The surface we were covering belonged to the bacterial endoribonuclease YbeY. It ran across several strands and the helices beside them, mixing exposed aromatic and aliphatic side chains with many acidic ones.

Here is the target: MTINIEYEAEEKLDLDYEKIITDVVNEAVDYEKCPYEAEVNVTIVDSESIHEINKEYRNIDSPTDVLSFPGVNYVTPSDFDAIEDELENNAEDYFNPDTGELLLGDIVLCVQKIKEQADKYGHSEKRELAFLTAHSMMHLFGYDHMTPEESAVMEAKQNEVLERLGITR

And here is the starting design, a 70-residue minibinder: RRRRDERRDAERRRRAARLRRRSFSELTLRERLELYVLVAIEIAERAGLDEADYRVYSRLGRSFSVRRPQ

Here is the predicted structure of the unmutated complex.
Amino acid sequence: MTINIEYEAEEKLDLDYEKIITDVVNEAVDYEKCPYEAEVNVTIVDSESIHEINKEYRNIDSPTDVLSFPGVNYVTPSDFDAIEDELENNAEDYFNPDTGELLLGDIVLCVQKIKEQADKYGHSEKRELAFLTAHSMMHLFGYDHMTPEESAVMEAKQNEVLERLGITR
Amino acid sequence: RRRRDERRDAERRRRAARLRRRSFSELTLRERLELYVLVAIEIAERAGLDEADYRVYSRLGRSFSVRRPQ
């Protein structure tokens, strides 16, 4: 398991964000029982940078709190058996050739939104960082929240990951 | 297939090849994001998906879903 964390924002986040992100990512991978050794890349950026990425990739001209870029294209969320042949027959598309690890994807976090939302929702910046990381990890496993039923599943998984880590409201 | 489309396809494949020649750990955020899109297009082409199927496929991968240029 490789977790690369880069801090590219000028705005400071006065947290042990490397430990928090690492714990959440590892717990989410364990919770979903991912059968591959995996790589996740996490980058913390300023509002302007995530605005540009959101506009370019989602065509939404505004900042956002987190963006998720899955490297794996699932048939059913987190169902690796269903895509085993695609992954293994096309390894150059999915695996880091240096490590043999599955490229689960990239997470981009906005430091300003972490602070704003922690204040708005009345909980710690640690809790907000952990929540957005867990939320994004569920996206990297192919979960979404397009319907109320999907939202309920995704929220349940996010909450369980945070509860296992003792990171609660 | 129009001549502009062929040139754009060739340029895309050349860009992907350049990015793949580098160690993934040496790529910047923007280079990794670009590579994810280029790979998704190649996967869609390999699967024989048209634009409508690609958009359905992209929605399953959400944040990776970048509209393919016309």

Nothing was measured at the bench, so every structure and outcome here came from computational prediction. The binder laid its second helix along this surface, with further contacts from its first helix, the connecting loop and a long tail. Every change was made in the binder, and each variant was compared with its parent, the best design up to that point.

We began with F24->A and R32->A, and the variant ranked far worse. In the parent, loop residue F24 had rested on the target's E39 and L103, while R32, in the second helix, lay against the target's N41 and formed a salt bridge with its D106. Alanine offered neither the bulk nor the charge, and no reliable pose emerged. Either loss could have been responsible.

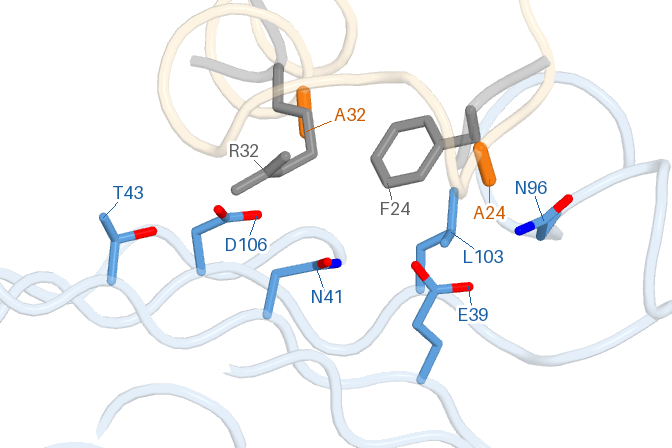
F24->A and R32->A laid onto the parent's pose near target E39, N41, L103 and D106, with old side chains gray, new ones orange and target residues blue. The close-ups each come from a single predicted structure, whose polar contacts are dashed; some don't hold up in repeat predictions, and the text doesn't count them.

With F24->I and E42->D, the ranking stayed about level. The pose shifted, and isoleucine settled against the target's N96 instead of E39 and L103. In the second helix, E42 had sat near the like charge of target D93, whereas the shorter aspartate made no lasting contact. An aromatic ring at binder position 24 was apparently dispensable here.

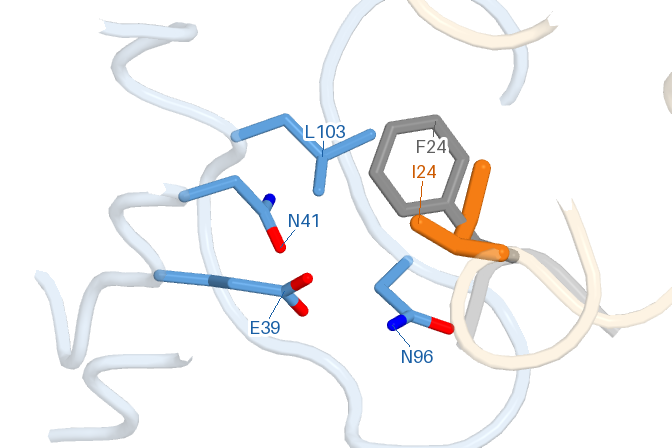
F24->I beside target E39, N96 and L103.

The pair R30->Q and R32->H ranked far worse. Binder R30, also in the second helix, had formed a salt bridge with target E52 and leaned on I53. Replacing both arginines removed positive charge facing E52 and D106, which may explain why the binder could not be placed confidently.

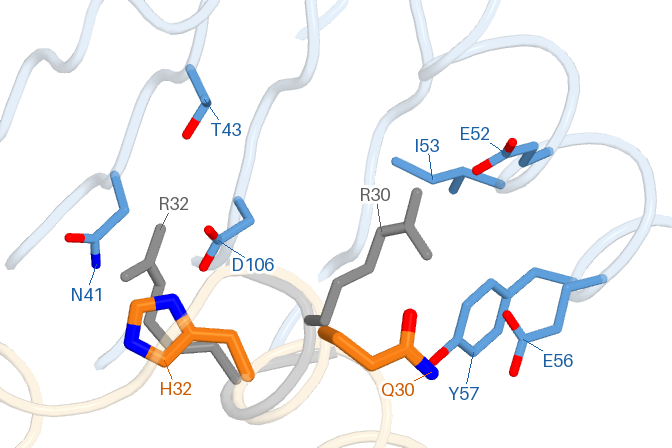
R30->Q and R32->H laid onto the parent's pose near target E52, I53 and D106.

In the tail, Y57->E with S65->N made little difference. The binder's Y57 had hydrogen-bonded to target N73. In a shifted pose, the glutamate made a backbone hydrogen bond with target S68 and touched H139, but also approached the negative D144, so gains and costs may have cancelled. Binder position 65 had no stable contact either way.

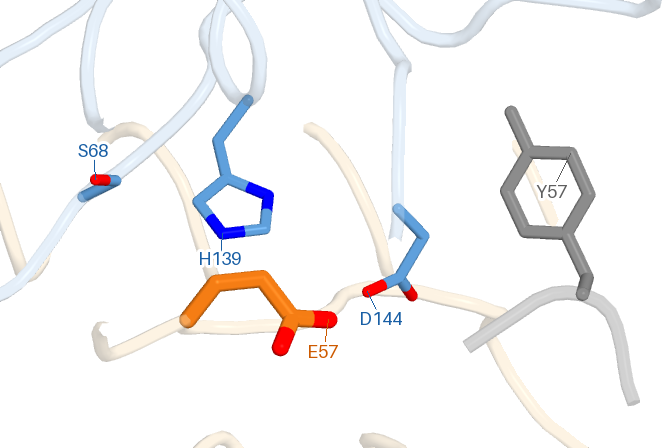
Y57->E near target S68, H139 and D144, with the old binder laid onto the new pose.

V39->A together with S63->L ranked worse. The helical V39 had packed against target D93, which alanine hardly reached. In the tail, leucine traded serine's hydrogen bond to the backbone of target S68 for packing on the target's Y57, R58 and F69. That new packing evidently did not cover the losses.

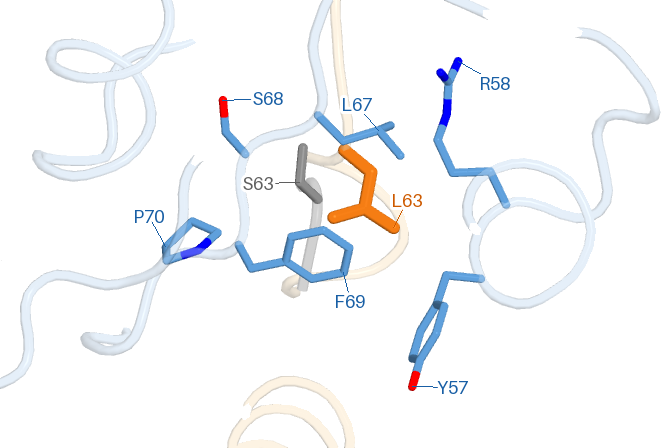
S63->L among target Y57, R58, S68 and F69.

Next came L33->Q and Y57->F, which ranked far worse, with no dependable pose. From the second helix, L33 had nestled against the target's Y57 and F69, an aromatic patch poorly suited to a polar amide. The binder's own Y57 lost its hydroxyl, but since glutamate had been tolerated there, L33->Q was the likelier cause.

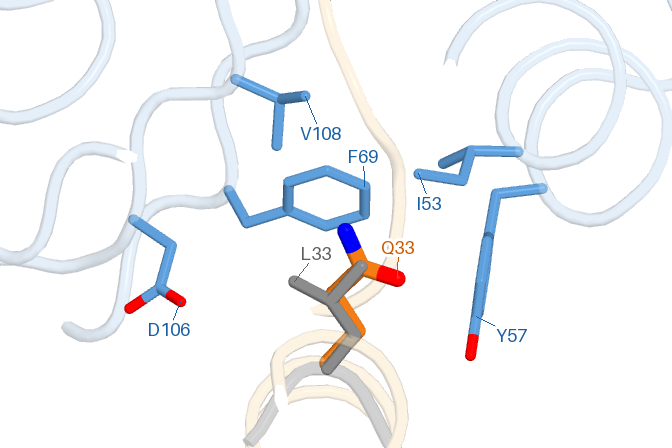
L33->Q beside target I53, Y57 and F69.

Combining L33->N with R46->Q ranked far worse too, and left the pose uncertain. Again an amide replaced the leucine facing that aromatic patch. Further along the helix, glutamine could not reproduce R46's salt bridges to target E86 and D93, and the arginine had also hydrogen-bonded to N90.

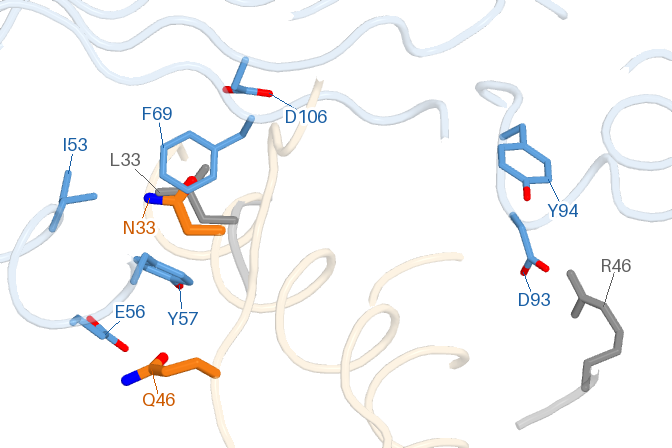
L33->N and R46->Q laid onto the parent's pose near target Y57, F69 and D93.

The variant carrying R30->F and R46->I ranked worse. Phenylalanine kept the packing on target I53 but gave up the salt bridge to E52, and isoleucine held none of R46's partners. The binder's I43 also moved from target Y94 to N73. Hydrophobic bulk seemed a poor substitute for charge opposite these acids.

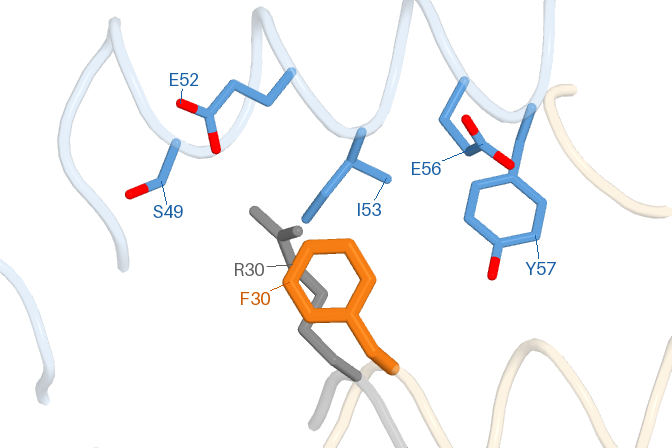
R30->F beside target E52 and I53.

S58->G and R68->L, both in the tail, ranked better. Neither original residue had held a steady contact, nor did the glycine. Leucine, however, packed on the target's N73, Y74 and V75 and made a backbone hydrogen bond with Y74. As the pose shifted, binder L33 gained target D106, and binder F64 gained target Y57 and R58. The leucine offered the most visible explanation, though glycine's flexibility may have helped. This variant became the parent.

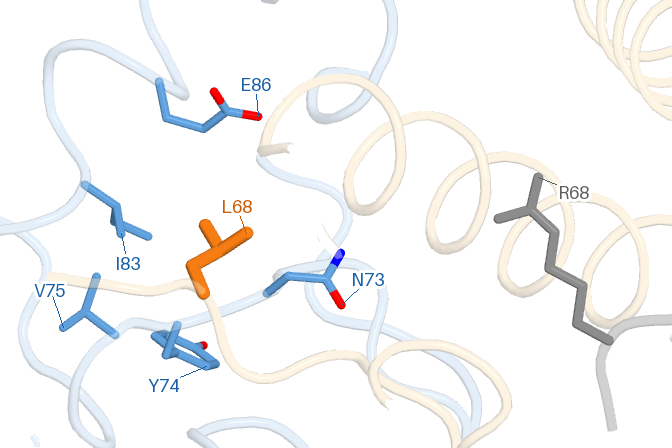
R68->L near target N73, Y74 and V75, with the old binder laid onto the new pose.

On that background, I43->V and R62->K ranked about the same. The pose moved, and valine touched target N73 where isoleucine had touched Y94. In the tail, R62 had lain against target D144 and M146, while lysine only grazed R58 and D144. Both changes preserved the side chain's character, perhaps why they cost so little.

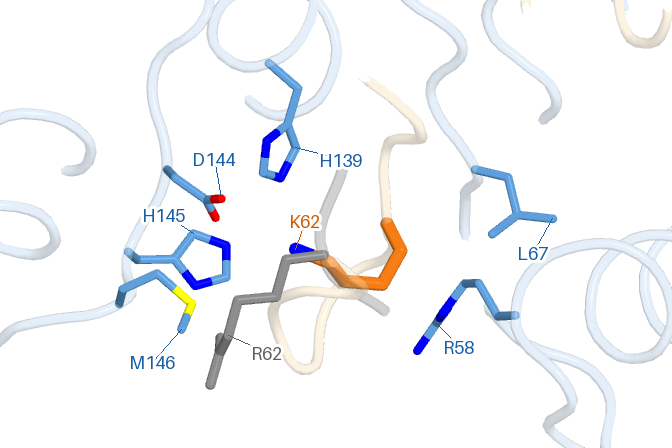
R62->K near target R58, D144 and M146.

A worse ranking followed F24->H with P69->F. In a shifted pose, the more polar histidine kept target L103 but lost E39. Near the binder's C-terminus, proline had only brushed target V75, and phenylalanine found no regular partner. Poorer loop packing or an exposed hydrophobic ring could each have contributed.

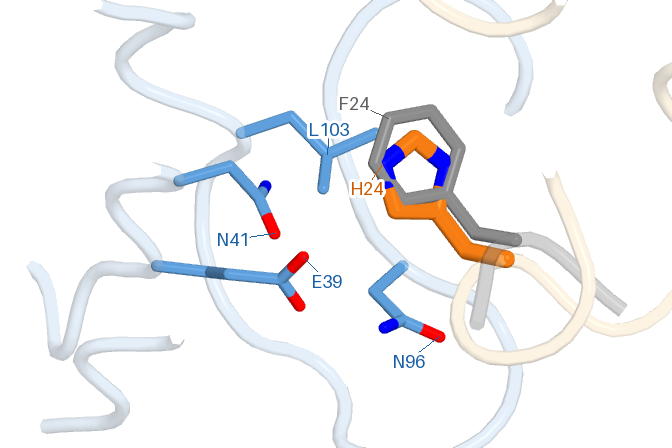
F24->H beside target E39 and L103.

I43->R and L68->Q also ranked worse. The arginine left target Y94 for a salt bridge with E86 and a hydrogen bond to the backbone of N73. Glutamine lost leucine's hold on target N73, Y74 and V75, scarcely reaching H145 instead, and binder L33 came off target I53 as the pose changed. New polar contacts apparently failed to repay the lost packing.

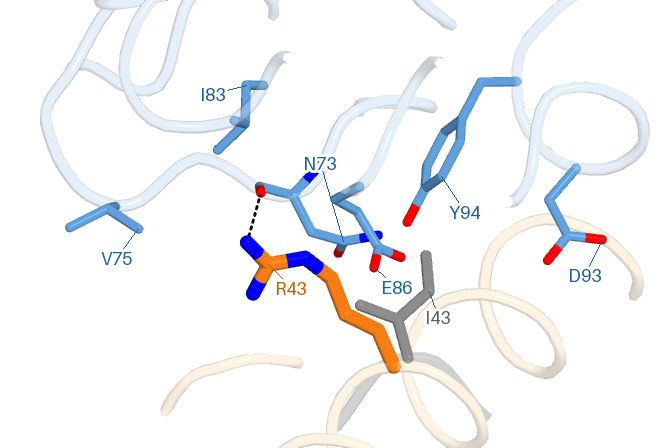
I43->R among target N73, E86 and Y94.

With L29->Q and L68->F, the design ranked far worse and had no trustworthy pose. Early in the second helix, L29 had packed on the target's strand residues T43 and V108, where glutamine would probably fit poorly. The larger ring at binder position 68 might also have disturbed the contact around target Y74.

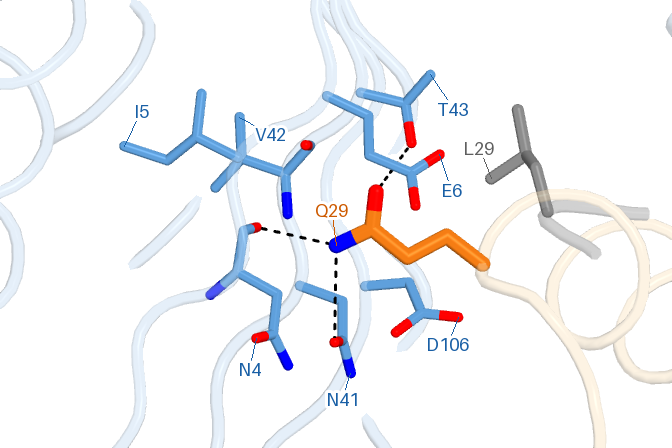
L29->Q near target N41, T43 and D106.

The tail changes R62->H and V66->L left the ranking essentially unmoved. Histidine exchanged arginine's packing on target D144 and M146 for a backbone hydrogen bond with S68. Leucine packed on target N73, where valine's backbone had made a hydrogen bond. Binder R46 lost its hydrogen bond to target N90, and binder F64 left target Y57 and R58, without evident cost.

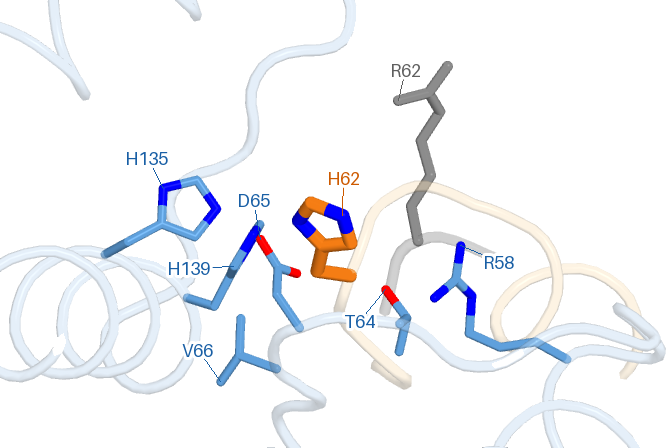
R62->H near target R58, D65 and H139, with the old binder laid onto the new pose.

R46->L plus F64->V ranked worse. Leucine abandoned the target's E86, N90 and D93, and binder I43 slipped off Y94. Valine retained F64's packing on target Y57, R58 and F69, lost L67, and made a backbone hydrogen bond with S68. With so much of that tail contact preserved, suspicion fell mainly on the missing arginine.

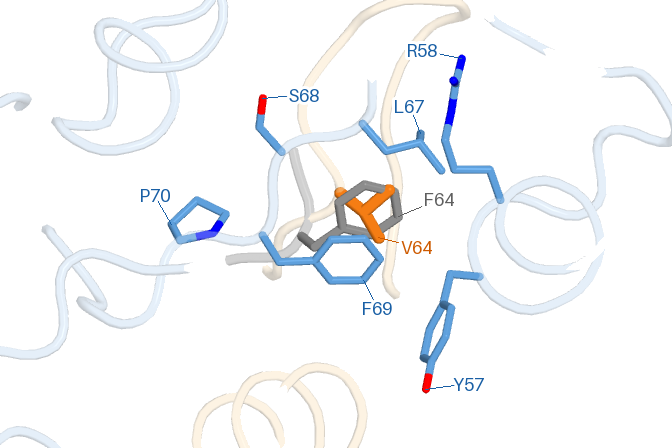
F64->V among target Y57, R58, S68 and F69.

For R62->V with V66->L, the ranking was about unchanged. Valine left target D144 and M146 and merely skimmed S68, while leucine lost the bond to N73 and found no steady replacement. Neither tail position seemed to carry much of the interface.

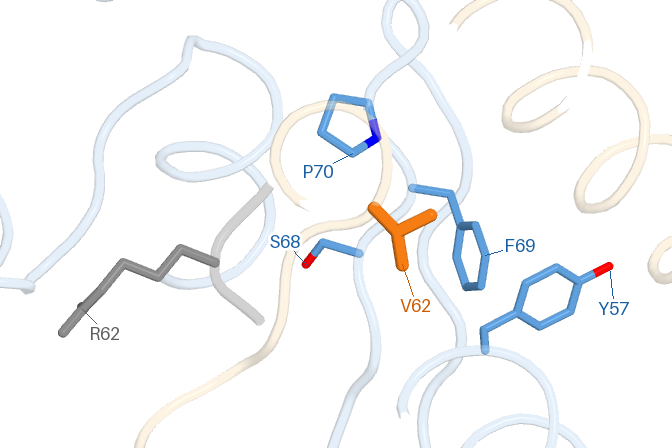
R62->V near target S68 and F69, with the old binder laid onto the new pose.

Then S23->P and A52->P ranked better and were kept. In the connecting loop, proline gave up serine's hydrogen bond to target D98, and tail position 52 had no stable contact before or after. Binder Y36 gained a hydrogen bond to the backbone of target D106, while binder F64 lost target Y57. These contacts did not clearly explain the gain. Proline restricts the backbone, so one or both changes may have steadied a loop.

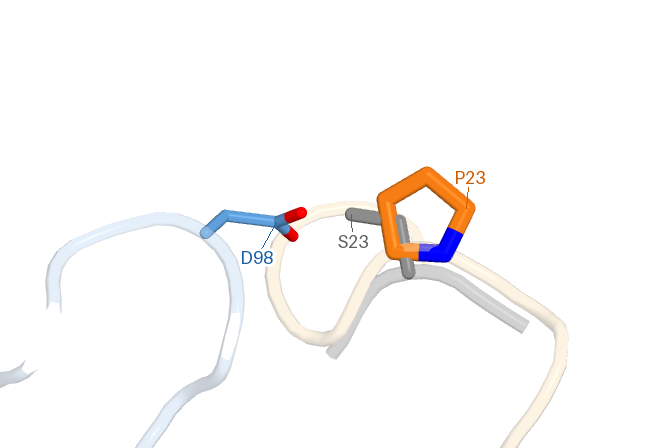
S23->P beside target D98.

That variant was the best overall. Carrying S23->P, A52->P, S58->G and R68->L, it ranked far better than the start and had a confidently predicted interface.

Its sequence was: RRRRDERRDAERRRRAARLRRRPFSELTLRERLELYVLVAIEIAERAGLDEPDYRVYGRLGRSFSVRLPQ

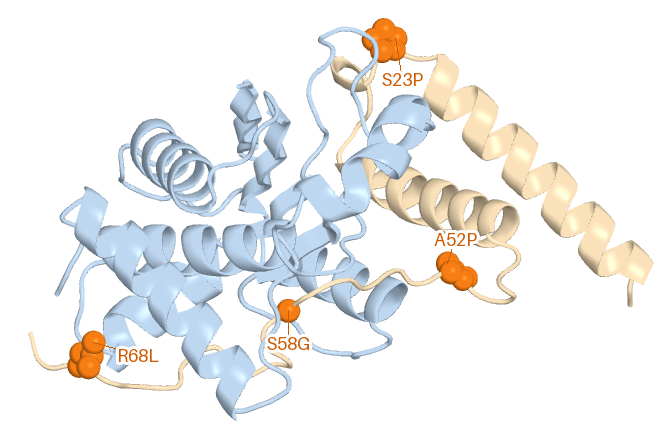
The whole final complex, with the target pale blue, the binder pale orange and side chains that differ from the start as orange spheres.

So what did the predictions favor against this target? Since changes came in pairs, each assignment remained an inference. The core was the binder's second helix, with hydrophobic L29 on target T43 and V108, and hydrophobic L33 on target I53, Y57 and F69. The binder's Y36, never varied, packed on target F69 and hydrogen-bonded to D106. Around that core, the predictions favored arginines facing acids: binder R30 opposite E52, R32 opposite D106, and R46 opposite E86 and D93. Nonpolar side chains also seemed to suit binder positions 24, 39 and 43.

Beyond the helix, the favored design had prolines at 23 and 52, glycine at 58 and leucine at 68, while 62 and 66 tolerated substitution. The tail's placement was less settled. In the final model, L68 and F64 were no longer among the main contacts. Instead, binder Y54, V56 and Y57 lay around target S68, F69 and P70, and binder R59 formed a salt bridge with target D65.

What the predictions disfavored was putting polar amides at binder positions 29 or 33, or removing the helix's arginines from their acidic partners. Every variant that did either ranked worse.